The starting design was a 66-residue minibinder directed against a BLUF domain-containing protein from Sphingomonas.

Target sequence: MVGRGMEVYSLTYSSKAAGPLEDGAIERMLYGAQVNNALDGITGFLMYDGRSFVQVLEGTQPAIEDVMERITGDPRHCDVVVTDQRTIKQRAFPDWTMGFLRLDGTTGNAEAVERALRRDTPAPVRDLLMTMSAMMKQPS

Starting binder sequence: MDFIEVFPRAIRAAQEGEDFKYKDENKYVEQYEDGSVVIYAKDDDGNEYILTYYKEDYRSEIRKEN

Here is the predicted structure of the unmutated complex.
């Protein structure tokens, strides 16, 4: 095999929150995800705008498939749709067992996401996340 | 319908082989015979995007037009 590193599986999904989530519920959710992701070698980033979640998960394909079963069964959200799956050469979020950004939905969403992406992020992943964040806003 | 609802619903319809037709002043969904979905979208600042879901590759691609 050519001296390439292990390939990384990247999966993005969208879902709807089952109802308004309080800050304490979000903190508990993030803590659980961070613990489990560390154990499973998963990194990622979660965006939440008060109504919808968009999450990127990175890791081995079997690890991502296992966590997606848990995510799909989580009653805190519904309408889970996988919007992107690909193999990438390196992680976009190597330092994040689960990064998090709450979007206020008015202005600066794309800038907030860009600031959270502090390392070189592969362009296809960065463009997807920045565009999704620009389109995530509170209902008017 | 907000974009964050249109995009995943269009993709789910493509994944399931079902029709999903949607058009308003800011968003337009096209479905293709190969299962690909293209969404033309404009945000509140007037930026225009073309989002493509490729069913065979399970990938989304986004391009900003302006």
């Amino acid at each position: 095999m050519v001296g390439r590193g292990m390939e990384v599986y990247s999966l993005t999904y969208s879902s709807k929150a089952a109802g308004p989530l309080e800050d304490g519920a979000i903190e508990r959710m993030l803590y659980g995800a961070q613990v489990n992701n560390a154990l499973d070698g998963i990194t990622g980033f979660l965006m939440y705008d008060g109504r919808s979640f968009v999450q990127v998960l990175e890791g081995t394909q079997p690890a991502i498939e296992d966590v997606m079963e848990r995510i799909t069964g989580d009653p805190r959200h519904c309408d889970v749709v996988v919007t992107d799956q690909r193999t990438i050469k390196q992680r976009a979020f190597p330092d994040w067992t689960m990064g998090f950004l709450r979007l206020d939905g008015t202005t600066g969403n794309a800038e907030a996401v860009e600031r959270a992406l502090r390392r070189d992020t592969p362009a296809p992943v960065r463009d997807l996340l920045m565009t999704m964040s620009a389109m995530m806003k509170q209902p008017s | 319908m907000d974009f964050i609802e249109v995009f995943p619903r269009a993709i789910r319809a493509a994944q399931e082989g079902e029709d999903f037709k949607y058009k308003d002043e800011n968003k337009y969904v096209e479905q293709y015979e190969d299962g690909s979905v293209v969404i033309y979208a404009k945000d509140d600042d007037g930026n225009e995007y073309i989002l493509t879901y490729y069913k065979e590759d399970y990938r989304s691609e986004i391009r900003k037009e302006n």

All structures and binding effects described here were model predictions, and experiments might show otherwise.

The binder's first helix lay across the target's sheet and an adjoining helix. Its Phe3, Ile4, Phe7, Pro8 and Ile11 met a surface that included target Val81, Thr83, Met132, Met135 and Met136, while its Asp2 and Glu5 formed salt bridges with target Arg51 and Lys16. The binder's fourth strand ran alongside target residues Thr83 to Arg86, and its Tyr49 and Ile62 rested on the target helix bearing Thr131. Each step mutated the best design so far, termed the current lead.

## Step 1: Position 60

The mutation p.Ser60Thr altered a fourth-strand residue that hydrogen-bonded to the backbone of target Thr83 and made backbone hydrogen bonds with Asp84 and Arg86. The mutant was predicted to bind more avidly than the starting design and became the current lead. Thr60 kept the same bonds, so the contacts did not explain the gain. Threonine's branched side chain favors strands and may have steadied this one.

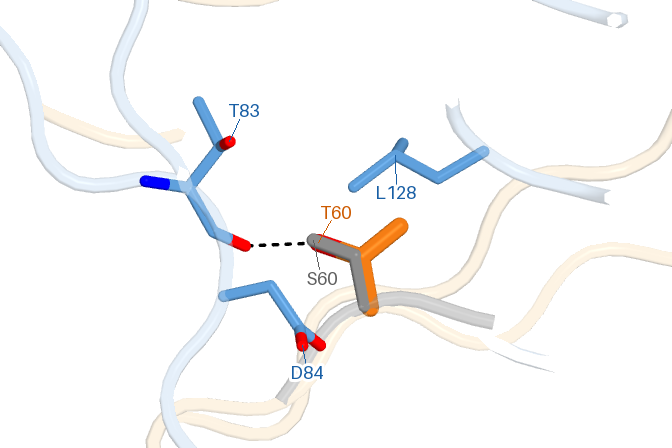
The p.Ser60Thr site, with the old side chain in gray, the new one in orange, and target Thr83, Asp84 and Leu128 in blue. Here and below, any dashes link polar atoms that lie close in one sampled model; a bond that most other predictions lack is treated as absent in the text.

## Step 2: Position 7

In the first helix, p.Phe7Arg replaced a ring that lay against target Thr83 and Met132. Predicted binding came out far weaker than for the current lead, and the mutation was dropped. No reliable pose emerged, probably because a charged side chain was ill suited to this largely nonpolar patch.

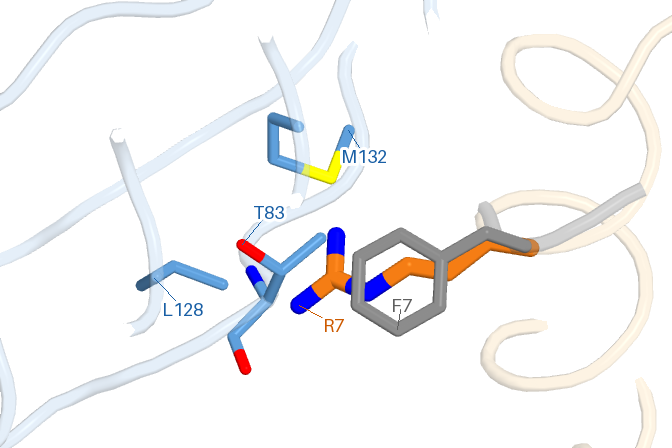
The p.Phe7Arg site with target Thr83, Leu128 and Met132.

## Step 3: Positions 3, 8 and 62

This step combined p.Phe3Pro, p.Pro8Ser and p.Ile62Val. In the first helix, Phe3 had touched target Met132 and Met135, and Pro8 had touched Val81; on the fourth strand, Ile62 had met target Leu128 and Thr131. Placed in the current lead, the set shifted modelled binding unfavorably and was discarded. Pro3 retained only target Met135, although Ser8 added a hydrogen bond to target Ser14 and Val62 added contact with Asp127. Smaller side chains at positions 3 and 62 may have filled the interface less well.

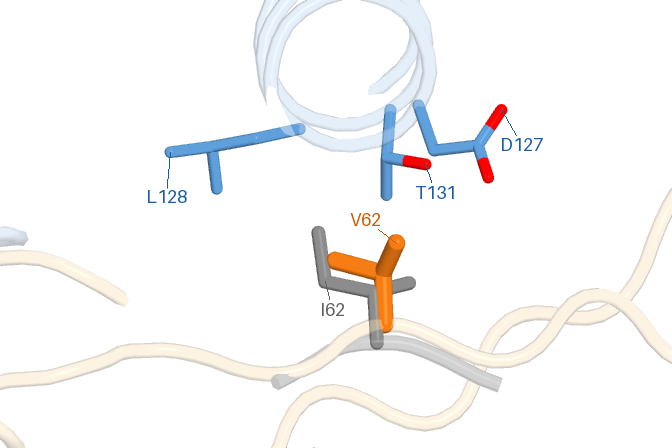
The p.Ile62Val site with target Asp127, Leu128 and Thr131.

## Step 4: Positions 2, 5 and 49

The mutations p.Asp2Asn, p.Glu5Leu and p.Tyr49Phe were made together. Asp2 had paired with target Arg51, Glu5 had by now only grazed target Lys16 and Arg51, and Tyr49, on the third strand, had rested on target Thr131 and Met135. When they were introduced, predicted binding was greatly weakened, and none was kept. The complex could not be modelled with confidence. Removing acidic groups beside basic target residues was a plausible cause, though inseparable here from the lost tyrosine hydroxyl.

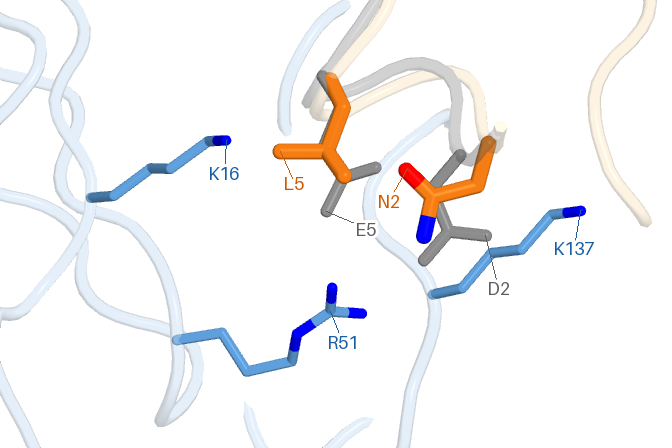
The p.Asp2Asn and p.Glu5Leu sites with target Lys16, Arg51 and Lys137.

## Step 5: Positions 8, 21 and 60

Here p.Pro8Ala and p.Lys21Glu accompanied p.Thr60Val. Pro8 had touched target Val81, the loop residue Lys21 had no lasting contact, and Thr60 had bonded to target Thr83, Asp84 and Arg86. The mutant was expected to bind much as the current lead did and was not adopted. Ala8 still met target Val81, Val60 kept only the backbone bond to target Asp84, and binder Tyr58 lost its packing against target Gln85. The hydroxyl at position 60 thus seemed dispensable in this combination, perhaps because valine shares threonine's shape.

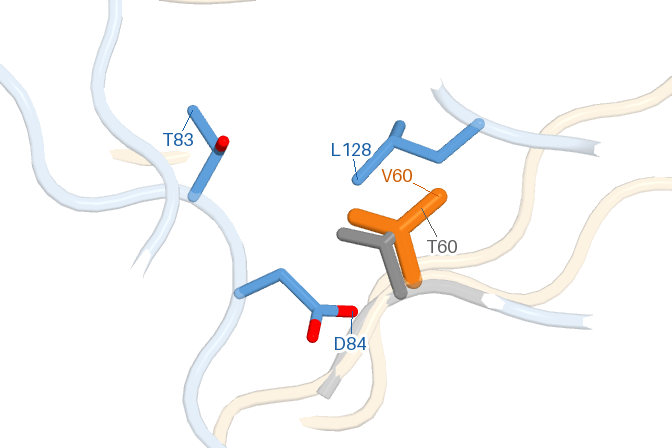
The p.Thr60Val site with target Thr83, Asp84 and Leu128.

## Step 6: Positions 15, 57 and 60

Next, p.Thr60Val was joined by p.Gln15Glu and p.Asp57Gly. Besides Thr60 and its strand bonds, this affected Gln15, a helix residue hydrogen-bonded to the backbone of target Val82, and Asp57, a loop residue that brushed target Gln85. Computed binding came out far weaker than for the current lead, which was retained. No dependable pose was found. Since Val60 had been tolerated in step 5, suspicion fell on its companions: glutamate lacks glutamine's hydrogen-bond donor, and glycine may have loosened the loop.

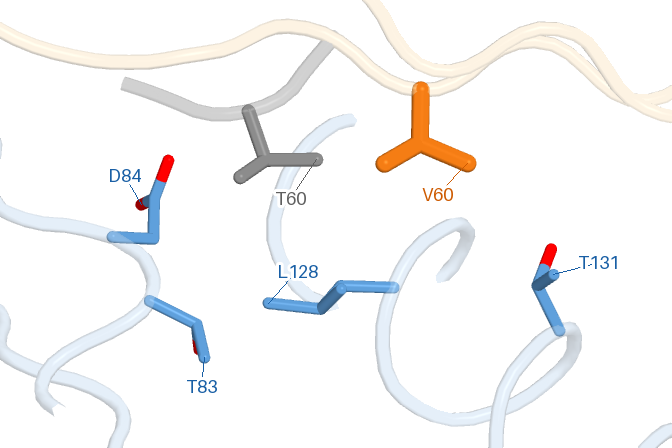
The p.Thr60Val site with target Thr83, Asp84, Leu128 and Thr131.

## Step 7: Positions 11, 58 and 59

This step introduced p.Ile11Val, p.Tyr58Lys and p.Arg59Thr. Ile11 had lain on target Val81 and Thr83. On the fourth strand, Tyr58 had packed against target Gln85 and paired with its backbone, while Arg59 had pressed against the like-charged target Arg86. The set shifted predicted binding favorably and gave the new current lead. The packing and backbone pairing survived, and binder Tyr53 gained contact with target Thr83. Relief of repulsion by the neutral Thr59 was an attractive explanation, although no variant isolated it.

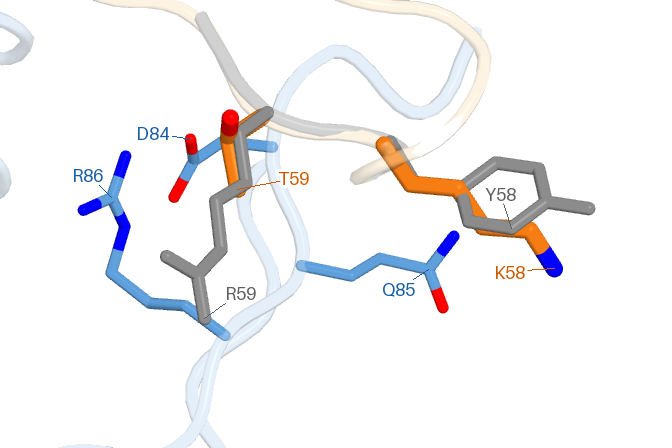
The p.Arg59Thr and p.Tyr58Lys sites with target Asp84, Gln85 and Arg86.

## Step 8: Position 61

The mutation p.Glu61Phe changed a fourth-strand residue without persistent target contact. When it was introduced, modelled binding was severely weakened, and it was rejected. No pose could be assigned with confidence, and the earlier contacts did not account for this. The ring may have disturbed the strand, or the acid may have offered a longer-range attraction to target Arg86.

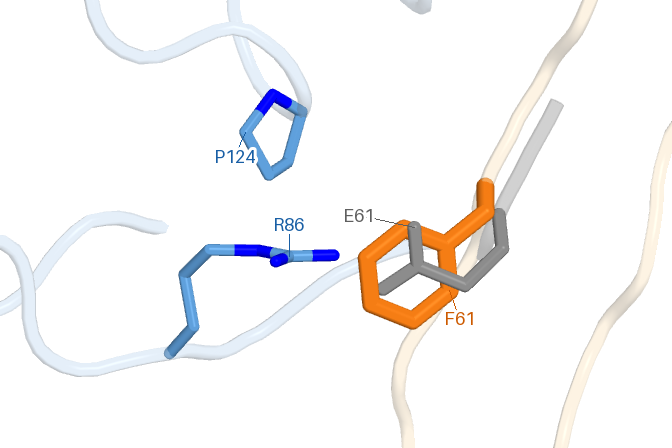
The p.Glu61Phe site with target Arg86 and Pro124.

## Step 9: Position 44

In a binder loop, p.Asp44Ala removed an acid that lay against target Lys137 and formed a salt bridge with it. The mutant was predicted to bind about as well as the current lead and was not carried forward. Ala44 made no stable contact, while binder Pro8 gained one with target Ser14. The bridge apparently contributed little, as is common for exposed ion pairs.

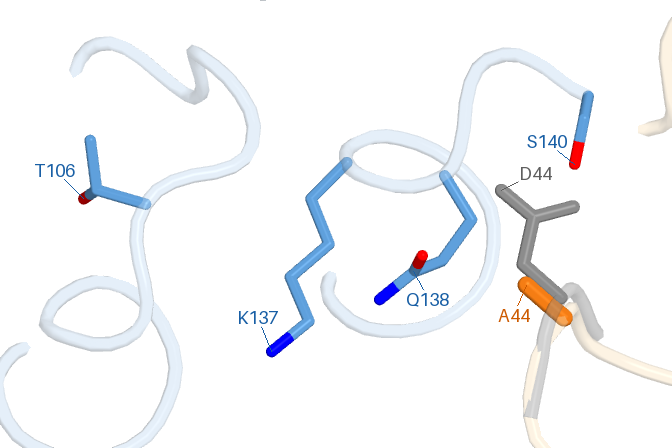
The p.Asp44Ala site with target Thr106, Lys137, Gln138 and Ser140.

## Step 10: Position 43

The neighboring mutation, p.Asp43Pro, replaced a loop residue resting on target Met135. Predicted binding came out about equal to that of the current lead, which stayed in place. Pro43 preserved the contact, suggesting that it needed no charge, and the bridge between binder Asp44 and target Lys137 disappeared without evident cost.

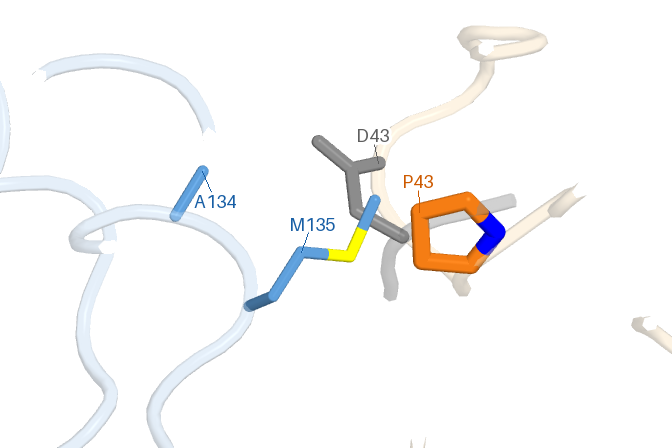
The p.Asp43Pro site with target Ala134 and Met135.

## Step 11: Positions 31, 44 and 62

Here p.Gln31Phe, p.Asp44Ala and p.Ile62Thr were combined. Gln31, on the first strand, had no regular target partner, Asp44 had paired with target Lys137, and Ile62 had covered target Asp127, Leu128 and Thr131. The set shifted computed binding very unfavorably and was abandoned. The binder took a different pose, in which none of the new residues held a contact. As p.Asp44Ala alone had been neutral, a polar residue at the hydrophobic position 62 was the likelier cause, though Phe31 could not be excluded.

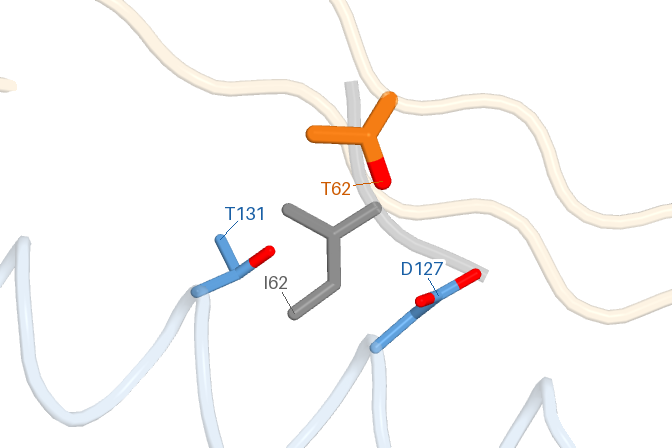
The p.Ile62Thr site with target Asp127 and Thr131.

## Step 12: Position 27

On the first strand, p.Lys27Gln neutralized a residue with no sustained target contact. When it was introduced, predicted binding was essentially unchanged, and it was not retained. Gln27 likewise stayed clear of the target, which probably made the charge unimportant.

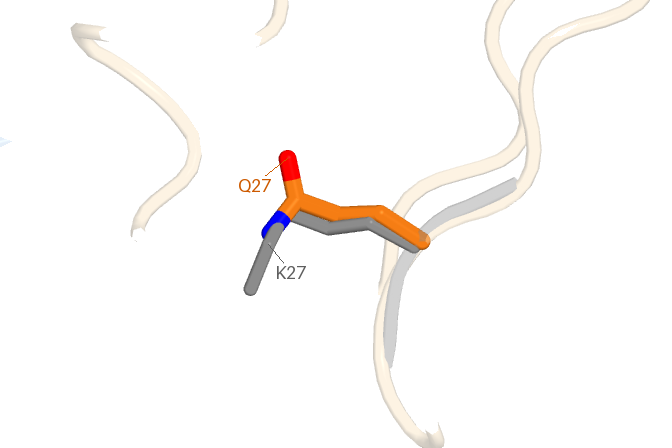
The p.Lys27Gln site, with no target residue near enough to be drawn.

## Step 13: Position 50

The mutation p.Ile50Val shortened a third-strand side chain that did not engage the target. The mutant was expected to bind about as avidly as the current lead and was set aside. Val50 also made no contact and presumably suited the strand equally well. The bridge from binder Asp44 to target Lys137 again lapsed.

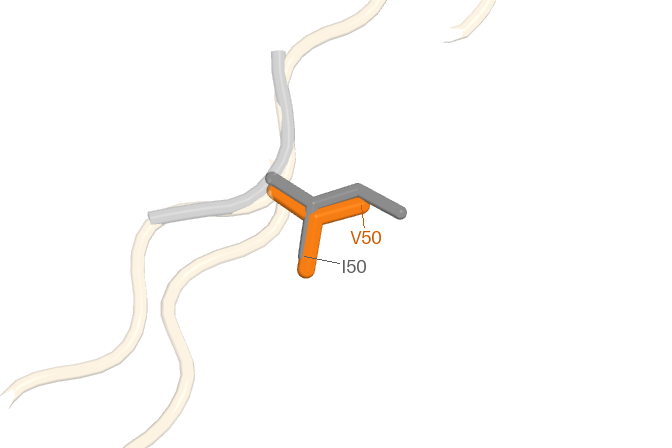
The p.Ile50Val site, with no target residue near enough to be drawn.

## Step 14: Positions 8, 32 and 43

This step brought together p.Pro8Ser, p.Tyr32Leu and p.Asp43Pro. Pro8 had touched target Val81, Tyr32 on the first strand had no steady partner, and Asp43 had rested on target Met135. Modelled binding came out stronger, and the mutant became the current lead.

Ser8 hydrogen-bonded to target Ser14 while still touching Val81, Leu32 made no contact, and Pro43 moved onto target Ala134 and Gln138. Binder Tyr49 traded target Met135 for Ala134, Ile4 and Leu51 gained target Met135 and Thr131 respectively, and Phe3 lost target Met132. The new bond and the repacking may both have helped. Credit could not be assigned, since Pro43 alone had been neutral and Ser8 had also appeared in the unfavorable set of step 3.

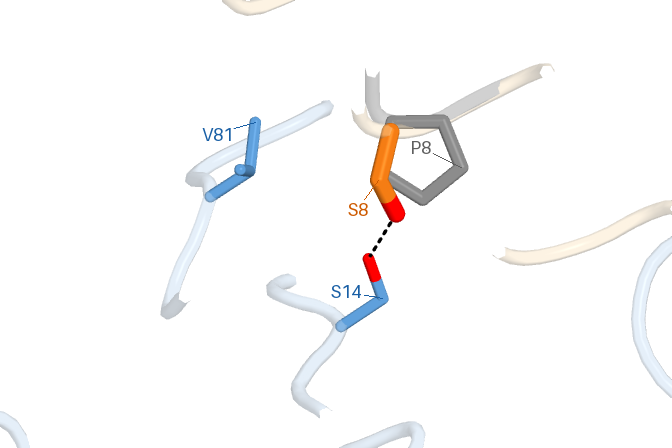
The p.Pro8Ser site with target Ser14 and Val81.

## Step 15: Positions 3, 49 and 53

The mutations p.Phe3Met, p.Tyr49Val and p.Tyr53Trp replaced aromatic residues. Phe3 had met target Met135 and Gln138; on the third strand, Tyr49 had met target Thr131 and Ala134, and Tyr53 had met Thr83. Together they shifted predicted binding unfavorably and were dropped. Met3 kept only target Met135, Val49 lost contact, and Trp53 stayed on target Thr83. Binder Ile4 gained a backbone bond to target Met135, but Ile4, Phe7 and Val11 each lost some packing. Reduced coverage of the target helix may have been responsible.

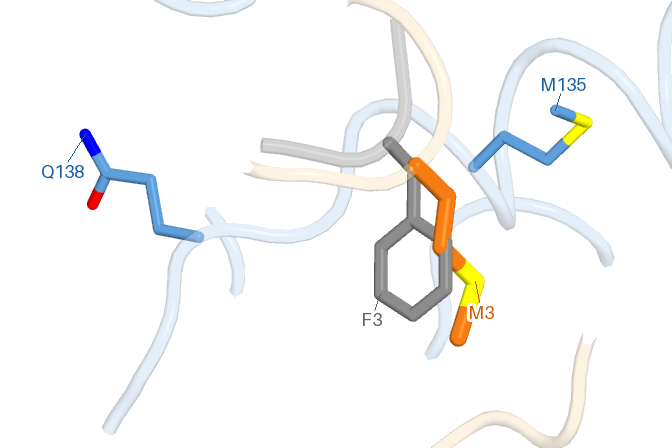
The p.Phe3Met site with target Met135 and Gln138.

## Step 16: Positions 3, 15 and 45

Next came p.Phe3Leu, p.Gln15Met and p.Asp45Thr. Phe3 had lain on target Met135 and Gln138, Gln15 had bonded to the backbone of target Val82, and the loop residue Asp45 had skimmed target Ala134. When these were introduced, computed binding was markedly weakened, and none was kept. Leu3 touched only target Met135, Met15 merely grazed target Val81 and Val82, and Thr45 made no contact. Binder Pro43 and Tyr49 left target Ala134, and binder Arg9 approached the like-charged target Lys16. As in step 6, losing the amide at position 15 may have contributed.

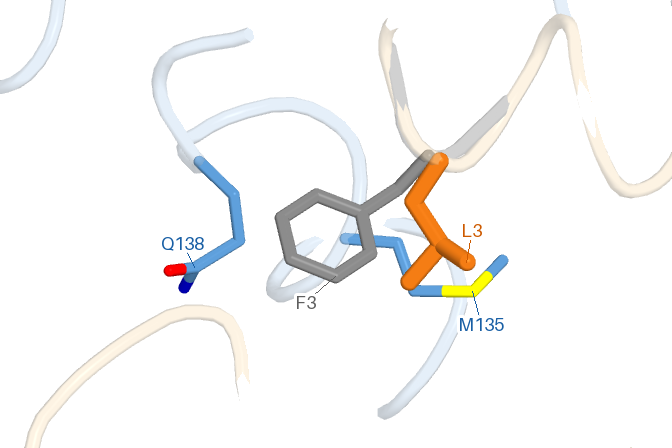
The p.Phe3Leu site with target Met135 and Gln138.

## Step 17: Position 49

On its own, p.Tyr49Phe removed the hydroxyl from a ring lying on target Thr131 and Ala134. The mutant was predicted to bind less avidly than the current lead and was rejected. Phe49 kept target Thr131 but exchanged Ala134 for Met135, and binder Pro43 also lost target Ala134. No hydrogen bond to the target had been seen for the hydroxyl, so it may instead have helped position the ring and nearby loop.

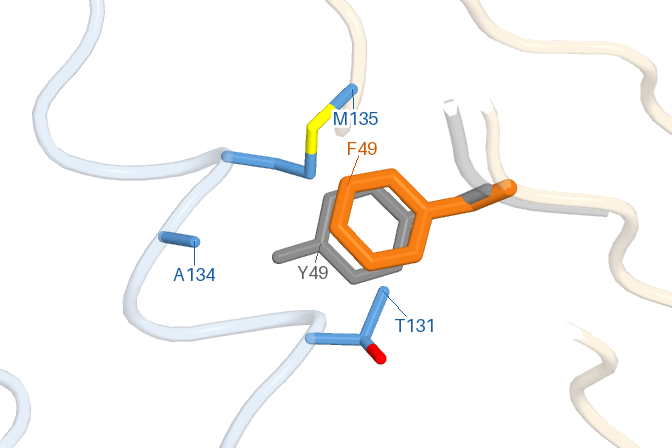
The p.Tyr49Phe site with target Thr131, Ala134 and Met135.

## Step 18: Position 12

In the first helix, p.Arg12Ala truncated a residue that hydrogen-bonded to the backbone of target Val80 and leaned on Val81. Predicted binding came out about equal to that of the current lead, which was kept. Ala12 lost the bond but still touched target Val81, suggesting that the long, charged side chain added little.

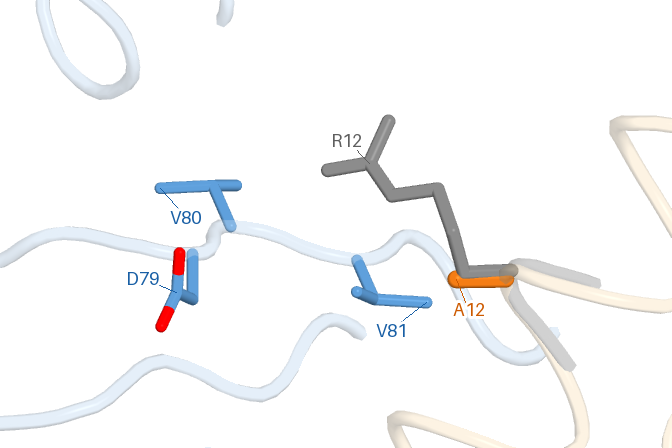
The p.Arg12Ala site with target Asp79, Val80 and Val81.

## The resulting design

The best design was that of step 14, carrying p.Pro8Ser, p.Ile11Val, p.Tyr32Leu, p.Asp43Pro, p.Tyr58Lys, p.Arg59Thr and p.Ser60Thr. It was predicted to bind far better than the starting design, through a confidently modelled interface.

Final binder sequence: MDFIEVFSRAVRAAQEGEDFKYKDENKYVEQLEDGSVVIYAKPDDGNEYILTYYKEDKTTEIRKEN

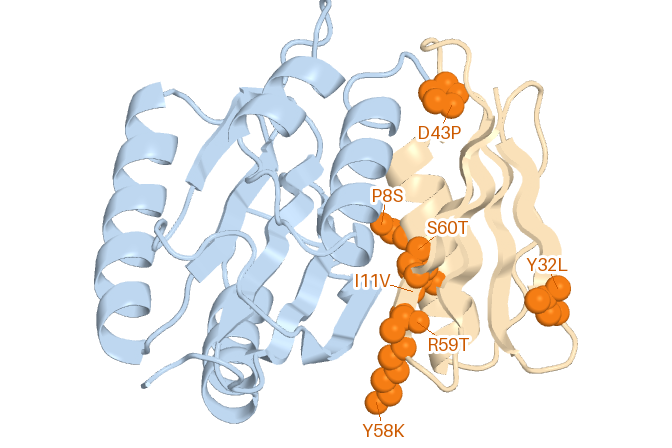
The final complex, with the target in pale blue, the binder in pale orange, and side chains differing from the start as orange spheres.

## What the target favored

The predictions favored nonpolar coverage of the target helix from Leu128 to Met135, supplied by binder Phe3, Phe7, Tyr49 and Ile62. Single mutations argued against arginine at position 7 and for tyrosine over phenylalanine at 49. Support for an aromatic ring at 3 and isoleucine at 62 came only from combined mutations.

Along target residues 83 to 86, the models favored a paired binder strand with threonine at 60 and, less certainly, a neutral residue at 59 opposite target Arg86. The best design also placed Ser8 against target Ser14, Val11 on target Val81 and Thr83, the Gln15 amide against the backbone of target Val82, and acidic residues at 2 and 5 beside target Arg51 and Lys16, although none was tested alone.

Binder positions 12, 27, 43, 44 and 50 tolerated the substitutions tried. On these predictions, the changes to avoid were charged, polar or smaller side chains at positions 3, 7 and 62, loss of the amide at 15 or the paired acids at 2 and 5, and phenylalanine at 61, where an absence of contacts did not mean freedom to mutate.